Engineer: The target is YjcQ protein from an unclassified Bacillus, possibly one domain of it.
Target sequence: MFKEKLQLAILKEIKTGNKNFTRQKLQFSPTLLSEIIFDLVKNRLIADADFYRDGKYDLSTAELTLIGERYLHDHSDILCDYKGLSSINDWLKIDIKRG
Starting design, a nanobody numbered sequentially from its first residue: QVQLQESGGGLVQAGGSLRLSCAASGSNIIFPRMGWYRQAPGKQRELLASIKLDGTTKYADSVKDRFTISRDNAKNTVYLQINSLKPEDTAVYYCNSKKRLRGPFVESYWGQGTQVTVSS

Predicted structure:
């Protein structure tokens, strides 16, 4: 549930145009964030995300695919109390004890 | 060795138009995505428009009604038509192209930039 919540939050942020997560101080590792973004590309939920050989990425041209839009819509109940990146750590903590 | 050269910048009055060009040379590389960015003094470089090999385009919201990207694949050239120019459009405009590597990985190439100055 934690990983699914984070994937959905990232999808929603990309959909609303917030594509620069390096300015957000998140309580999880940068490696986890890039792994989740890579999984979104691999599963075809987003397109036109760029990955560079040094491990950096660029989401400036990234968009949700039709598959990604459907996934976000079908799981919208999980995002009902999500307030954005400023409160994402608190929102994720609600599920930590449930695994 | 890929080289990108921008041209078409200059001084223009508000309300005017310019057509920027960017020619890629030095390789037989077909670029799956080309684009235009700009950077005003003291600001971060921002994406304006991108175009894929199949003609699919994307635009920043700030410019979507005024700017048009196009490409000529035979000339390995990308263009940006910039209309209804405003003083806040004053910036150095950069061409970018991307070479596809394995999977989602890319290599970026940048031009040296061309100055656009819009007077009121």
């Amino acid at each position: 549930m934690f990983k699914e919540k984070l994937q959905l939050a990232i999808l929603k942020e990309i959909k609303t145009g917030n594509k620069n997560f390096t300015r957000q101080k998140l309580q999880f590792s940068p490696t986890l964030l890039s792994e989740i973004i890579f999984d979104l590309v691999k599963n075809r939920l987003i397109a036109d995300a760029d990955f560079y050989r040094d491990g950096k990425y660029d989401l400036s041209t990234a968009e949700l695919t039709l598959i990604g839009e459907r996934y976000l819509h079908d799981h919208s109940d999980i995002l009902c109390d999500y307030k954005g990146l400023s409160s994402i750590n608190d929102w994720l903590k609600i599920d930590i004890k449930r695994g | 060795q890929v080289q990108l050269q921008e041209s078409g910048g200059g001084l223009v009055q508000a309300g005017g138009s310019l057509r920027l060009s960017c020619a890629a040379s030095g390789s037989n590389i077909i670029f799956p995505r080309m684009g235009w960015y700009r950077q005003a003094p003291g600001k971060q470089r921002e994406l304006l428009a991108s175009i894929k090999l199949d003609g699919t385009t994307k635009y920043a919201d700030s410019v979507k009604d005024r700017f048009t990207i196009s490409r000529d694949n035979a000339k390995n050239t990308v263009y940006l038509q910039i209309n209804s120019l405003k003083p806040e459009d004053t910036a150095v405009y950069y061409c970018n192209s991307k070479k596809r590597l394995r999977g989602p990985f890319v290599e970026s190439y940048w031009g040296q930039g061309t100055q656009v100055t819009v007077s009121s």
Everything we discuss here, structures and outcomes alike, is computed; none of it is measured. When you have a moment, how does K99E+P104F compare with the starting design in predicted affinity?

Analyst: It is predicted to outperform it, so both mutations carry forward. Both residues are in CDR3. K99 has no steady contact with the target, and neither does E99. P104 sits against the target's F38, V41 and F51 and shares a backbone-to-backbone hydrogen bond with F51. F104 rests on the target's K42 instead, while the binder's F105 gains contact with the target's R53. An aromatic ring against a lysine side chain is plausibly favorable, but P104 gives up contacts too, so the model doesn't fully explain the gain. Nor can we split the credit between the two mutations.

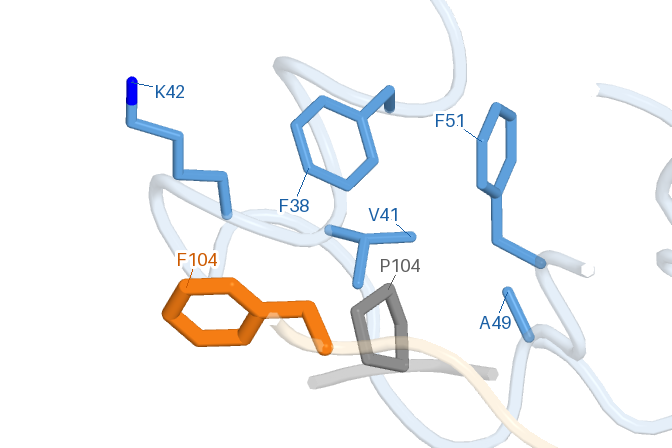
Close-up of P104F, with the old side chain in gray, the new one in orange, and target residues F38, V41, K42, A49 and F51 in blue. The close-ups each come from a single predicted structure, whose polar contacts are dashed; a bond that most other predictions lack is treated as absent in the text.

Engineer: Now R33G in CDR1 together with L101K in CDR3. Is that design affinity-enhancing, affinity-reducing or neutral?

Analyst: Affinity-reducing, and by a large margin in the predictions, so the best design so far stays. R33 forms salt bridges with the target's D48 and D50, and L101 lies against the target's R53. Neither replacement is placed with confidence, so there are no new contacts to read. The likely problem is charge: glycine cannot pair with the two aspartates, and K101 brings a positive charge toward an arginine. The pair doesn't show which change costs more.

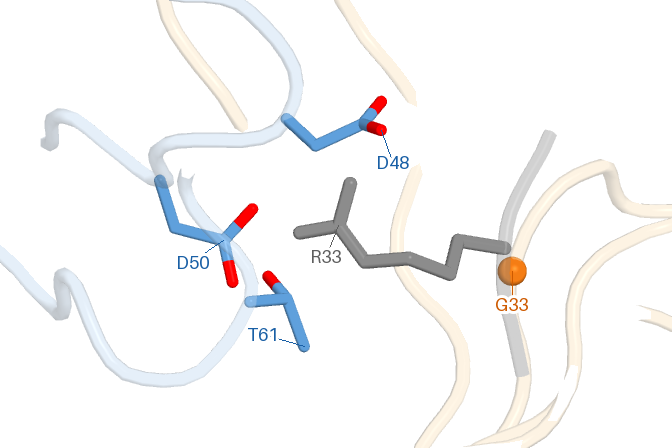
Close-up of R33G, with target residues D48, D50 and T61.

Engineer: Can F105Y, in CDR3, out-bind the best design so far?

Analyst: No, the two are predicted to tie, and F105 stays. The phenylalanine touches the target's F38, F51, Y52 and R53, and the tyrosine touches the same four. The simplest inference is that the aromatic ring does the work here, and that the added hydroxyl brings neither a clear benefit nor a clear cost.

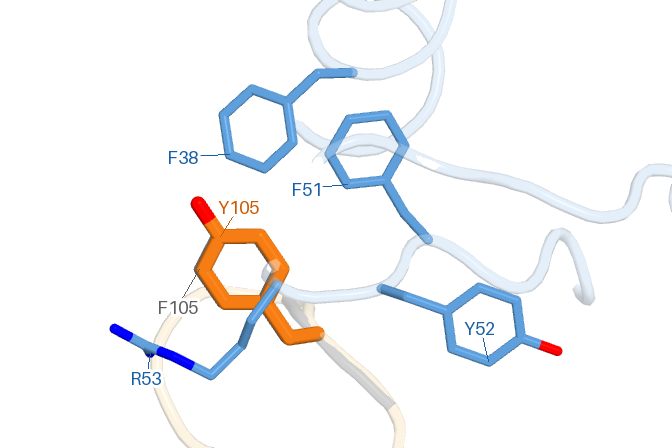
Close-up of F105Y, with target residues F38, F51, Y52 and R53.

Engineer: Briefly, K58F in CDR2 and binding?

Analyst: No real effect expected, so K58 remains. The lysine has salt bridges with the target's D48 and E63, a side-chain hydrogen bond to the backbone of T61, and contact with T61 itself. The phenylalanine keeps only the contact with T61. Since the prediction barely moves, hydrophobic contact may be making up for the lost charge pairing. That would mean a charge isn't essential at this spot.

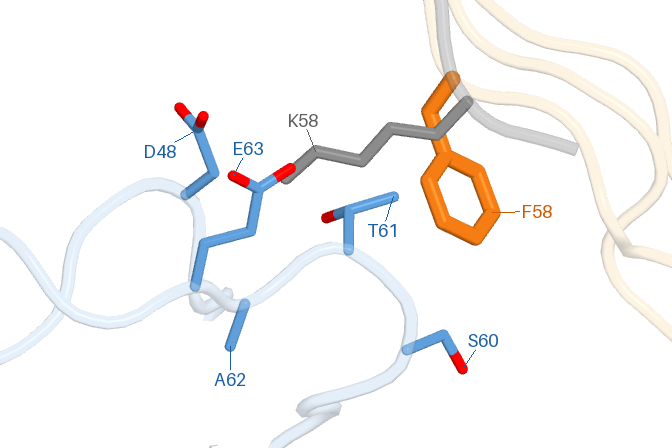
Close-up of K58F, with target residues D48, S60, T61, A62 and E63.

Engineer: Does F104Y+F105W compromise recognition of the target?

Analyst: Yes, severely, according to the predictions, and the mutations are dropped. Before the change, F104 rests on the target's K42, and F105 covers F38, F51, Y52 and R53. Afterward neither Y104 nor W105 has a trustworthy position. Both replacements are still aromatic, so aromaticity alone isn't enough. Tryptophan's extra bulk is one possible reason, since F105Y by itself is tolerated, but F104Y is never seen apart from it here.

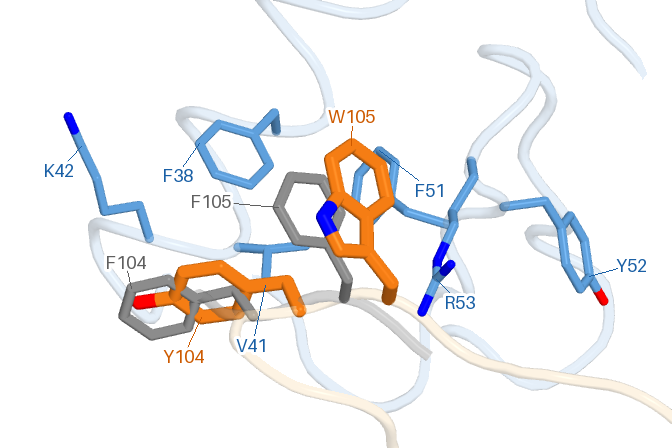
Close-up of F105W and F104Y, with target residues F38, V41, K42, F51, Y52 and R53.

Engineer: How does F105V compare with the best design so far?

Analyst: It is predicted to fall short, so F105 stays. The valine still touches the target's Y52 and R53 but loses F38 and F51. The neighboring F104 picks up V41, which evidently doesn't compensate. Valine is smaller and has no ring, so it probably covers less of this hydrophobic patch. Tyrosine, which keeps the ring, holds level at the same position.

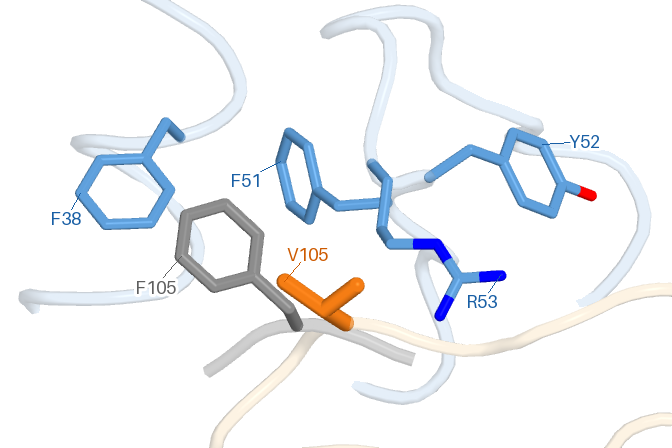
Close-up of F105V, with target residues F38, F51, Y52 and R53.

Engineer: How would you classify T56S+F104M, one mutation in CDR2 and one in CDR3?

Analyst: Affinity-reducing, by prediction, and not adopted. Position 56 has no steady contact with the target as threonine or as serine. At 104, the methionine keeps K42 and adds the target's F38 and V41, while F105 loses its contact with F38. So M104 may be crowding its neighbor off F38, though with two mutations together the cause remains open.

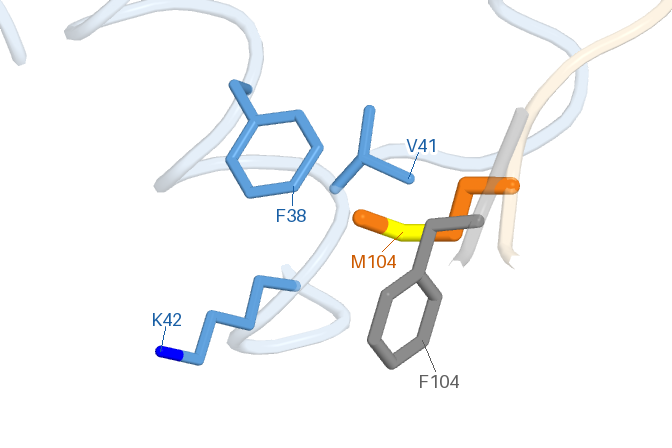
Close-up of F104M, with target residues F38, V41 and K42.

Engineer: Can R100S+F104M, both in CDR3, out-bind the best design so far?

Analyst: No, it is predicted to fall short, and neither mutation is kept. Position 100 makes no steady contact before or after. M104 again reaches the target's F38 and V41 as well as K42, and the binder's R33 gains a hydrogen bond to T61. On paper the interface looks richer, yet the prediction is worse. The contacts don't explain that, and the pair can't assign blame.

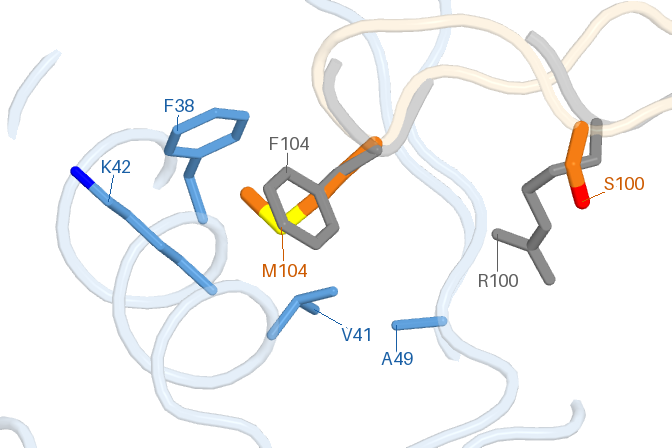
Close-up of F104M and R100S, with target residues F38, V41, K42 and A49.

Engineer: Then briefly, F104M alone and binding?

Analyst: It impairs it, by prediction, so F104 stays. This isolates the mutation: F104M is enough to weaken the design without any partner. M104 touches the target's F38, V41 and K42, where F104 touches only K42, but F105 again loses F38. Methionine is flexible and lacks a ring, so what it gains in contacts may be worth less than the aromatic surface it gives up. More contacts don't automatically mean a better design.

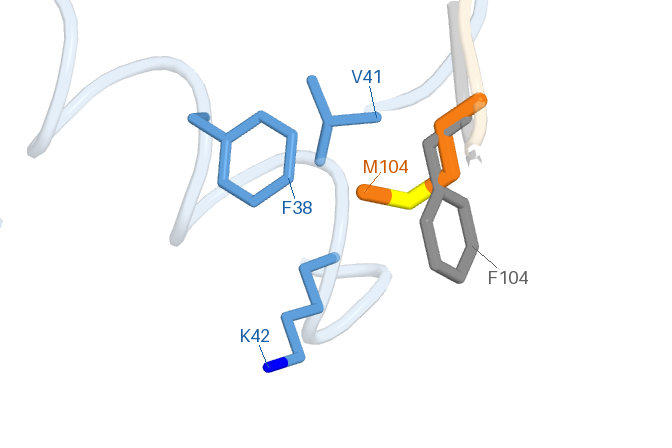
Close-up of F104M as a single mutation, with target residues F38, V41 and K42.

Engineer: Does K58Y+F105Q compromise recognition?

Analyst: Yes, heavily, in the predictions, and the best design so far is unchanged. K58 starts with its salt bridges to the target's D48 and E63 and its hold on T61; F105 starts with F38, F51, Y52 and R53. Neither Y58 nor Q105 settles into a reliable position. Glutamine puts a polar amide where a hydrophobic ring sat, a likely mismatch for F38 and F51. The share owed to K58Y is unknown.

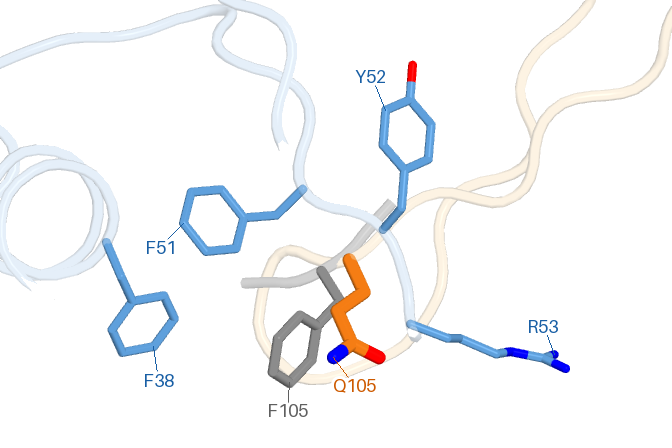
Close-up of F105Q, with target residues F38, F51, Y52 and R53.

Engineer: How does S50A in CDR2 with L101V in CDR3 compare with the best design so far?

Analyst: It is predicted to fall short, so S50 and L101 stay. At position 50, both serine and alanine only graze the target's T61. At 101, leucine rests firmly against the target's R53, while valine makes only marginal contact. Valine's shorter side chain probably explains that lost contact, but the design doesn't prove that L101V alone causes the drop.

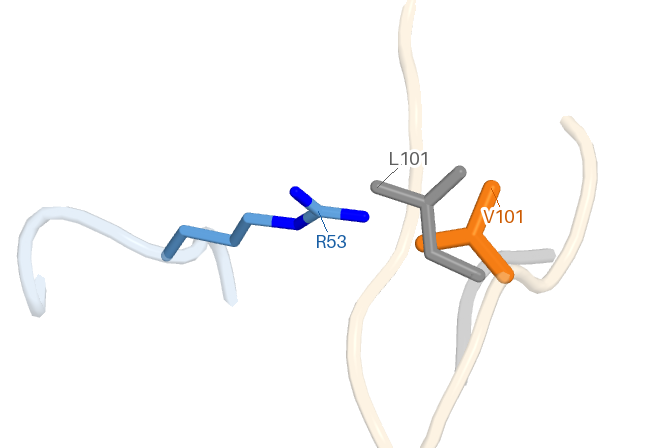
Close-up of L101V, with target residue R53.

Engineer: Classify K58Y+F104L for me: enhancing, reducing or neutral?

Analyst: Affinity-reducing, and strongly so in the predictions; it is set aside. K58 loses its salt bridges with the target's D48 and E63 and its hydrogen bond at T61, and F104 loses its place on K42. Neither new side chain is modelled with confidence. Leucine is hydrophobic but not aromatic, which may matter at 104, as it seems to with methionine. Y58 could contribute too, and this pair can't tell us.

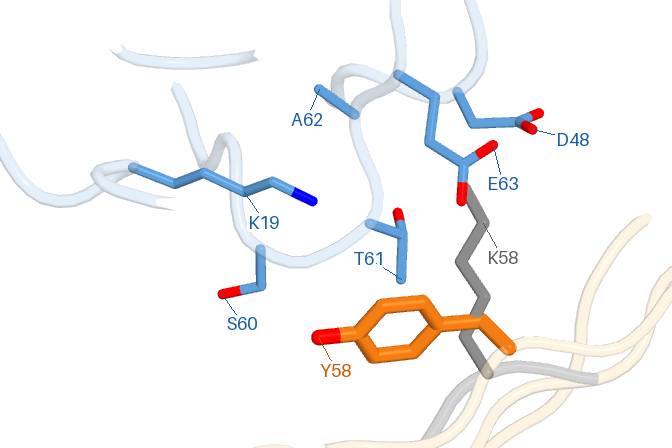
Close-up of K58Y, with target residues K19, D48, S60, T61, A62 and E63.

Engineer: Can K52I+K58H, both in CDR2, out-bind the best design so far?

Analyst: No, it is predicted to fall far short, so both lysines remain. K52 lies against the target's D48 and forms a salt bridge with it, and K58 pairs with D48 and E63. The replacements have no dependable positions. Isoleucine can't pair with an aspartate, so K52I is a reasonable suspect, especially as K58F shows that losing the lysine at 58 can be tolerated. K58H is still a possible contributor.

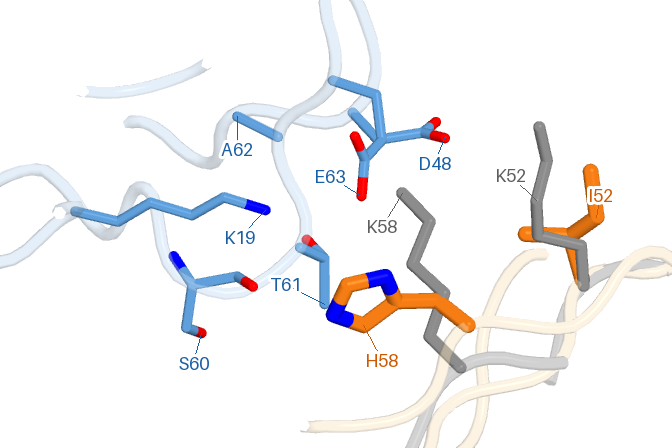
Close-up of K58H and K52I, with target residues K19, D48, S60, T61, A62 and E63.

Engineer: Briefly, P32I in CDR1 and binding?

Analyst: It improves it, by prediction, and I32 carries forward. Neither proline nor isoleucine touches the target steadily. What changes is next door: the binder's R33 gains a hydrogen bond to the target's T61 and rests against it. Replacing a rigid proline may let R33 settle differently, but that is an indirect inference from a single mutation.

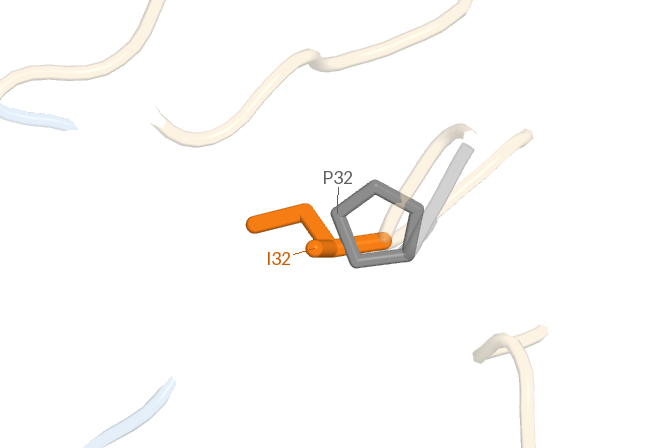
Close-up of P32I, with no target residue near enough to be drawn.

Engineer: Does K58I in CDR2 plus S108R in CDR3 compromise recognition?

Analyst: No, recognition is predicted to improve, and both mutations carry forward. In this background, K58 pairs with the target's E63 but sits near the like charge of K19; I58 instead rests on T61. S108 touches the target's Y52, and R108 keeps that contact while adding a salt bridge with D54. Elsewhere, the binder's Y37 gains a hydrogen bond to D58 and K98 a salt bridge with D58, while R33 loses its hydrogen bond to T61. Relief from K19 and the new charge pair at D54 both suit the result, but their shares can't be separated.

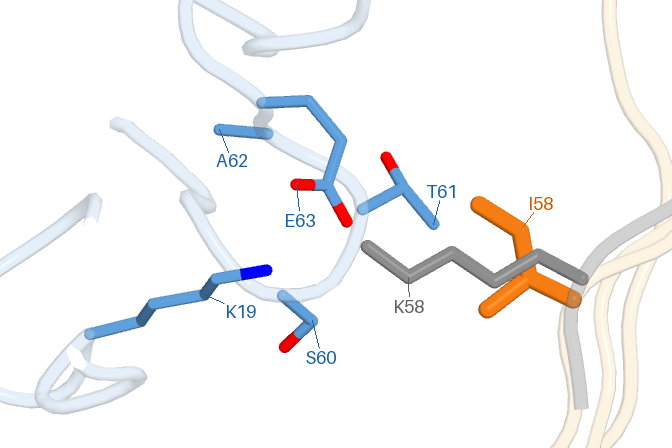
Close-up of K58I, with target residues K19, S60, T61, A62 and E63.

Engineer: How does G103E+F104L, both in CDR3, compare with the best design so far?

Analyst: It is predicted to fall far short, and neither mutation is kept. G103 only brushes the target's F38, and E103 makes no steady contact. L104 touches F38, V41 and K42, more than F104 does, but Y37 loses its hydrogen bond to D58. Losing the ring at 104 is again a plausible cost, though E103 adds both bulk and charge, and the two effects are tangled.

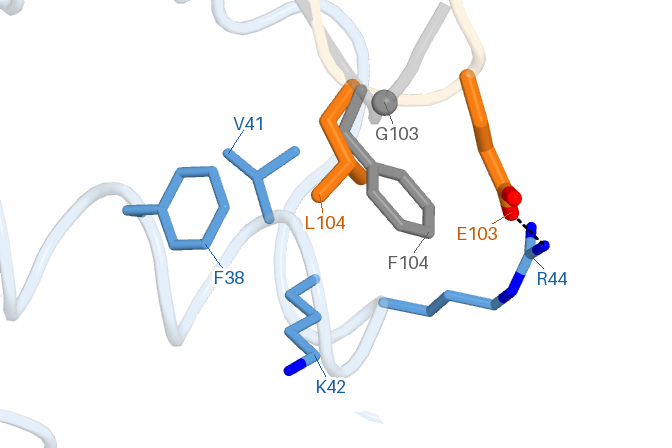
Close-up of F104L and G103E, with target residues F38, V41, K42 and R44.

Engineer: And L53I in CDR2: enhancing, reducing or neutral?

Analyst: Affinity-reducing, by a large predicted margin, so L53 stays. Neither side chain has steady contact with the target. F104 gains the target's V41, and F105 loses F38. Leucine and isoleucine are similar in size and polarity, so these small shifts don't account for so large a drop. The cause is unclear.

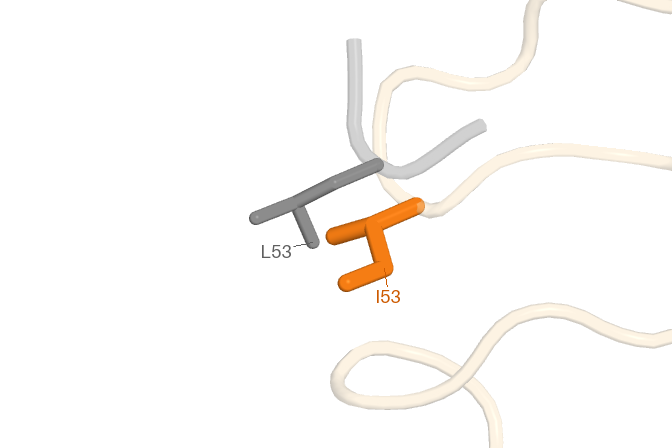
Close-up of L53I, with no target residue near enough to be drawn.

Engineer: So which design is best overall, and what does it carry?

Analyst: It is the design with P32I, K58I, K99E, P104F and S108R. It is predicted to be far better than the starting design, with moderate confidence in its modelled interface.
Final design: QVQLQESGGGLVQAGGSLRLSCAASGSNIIFIRMGWYRQAPGKQRELLASIKLDGTTIYADSVKDRFTISRDNAKNTVYLQINSLKPEDTAVYYCNSKERLRGFFVERYWGQGTQVTVSS

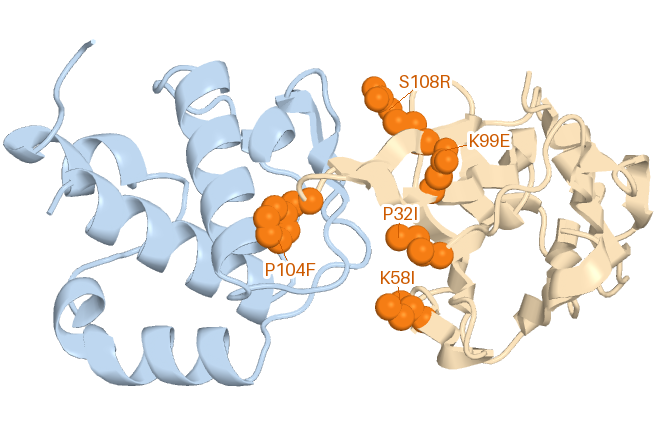
The whole final complex, with the target in pale blue, the binder in pale orange, and the side chains that differ from the start as orange spheres.

Engineer: What does this target want from a binder, then?

Analyst: The predictions favor two things: aromatic side chains on the hydrophobic patch, and positive charges facing the acidic residues.

For the patch, position 105 matters most clearly. Phenylalanine or tyrosine there covers the target's F38, F51, Y52 and R53. Valine alone is worse, and glutamine and tryptophan appear only in pairs that do badly. At 104, phenylalanine on K42 is the best choice seen. Methionine alone is worse, while leucine and tyrosine fail only in company. Leucine at 101 looks worth keeping against R53, since valine and lysine both sit in losing pairs.

For charge, the binder's R33 faces D50, K52 faces D48, K98 faces D50 and D58, and R108 faces D54. Keeping these positive is sensible, though R33 and K52 are tested only alongside other mutations, and K98 is never changed.

Position 58 is more forgiving: lysine and phenylalanine tie, and isoleucine belongs to a winning pair. Tyrosine and histidine occur only in losing pairs, so caution fits there.

Finally, positions without contact still count. P32I helps and L53I hurts, yet neither residue touches the target. And a longer list of contacts, as with M104, is no guarantee of a better prediction.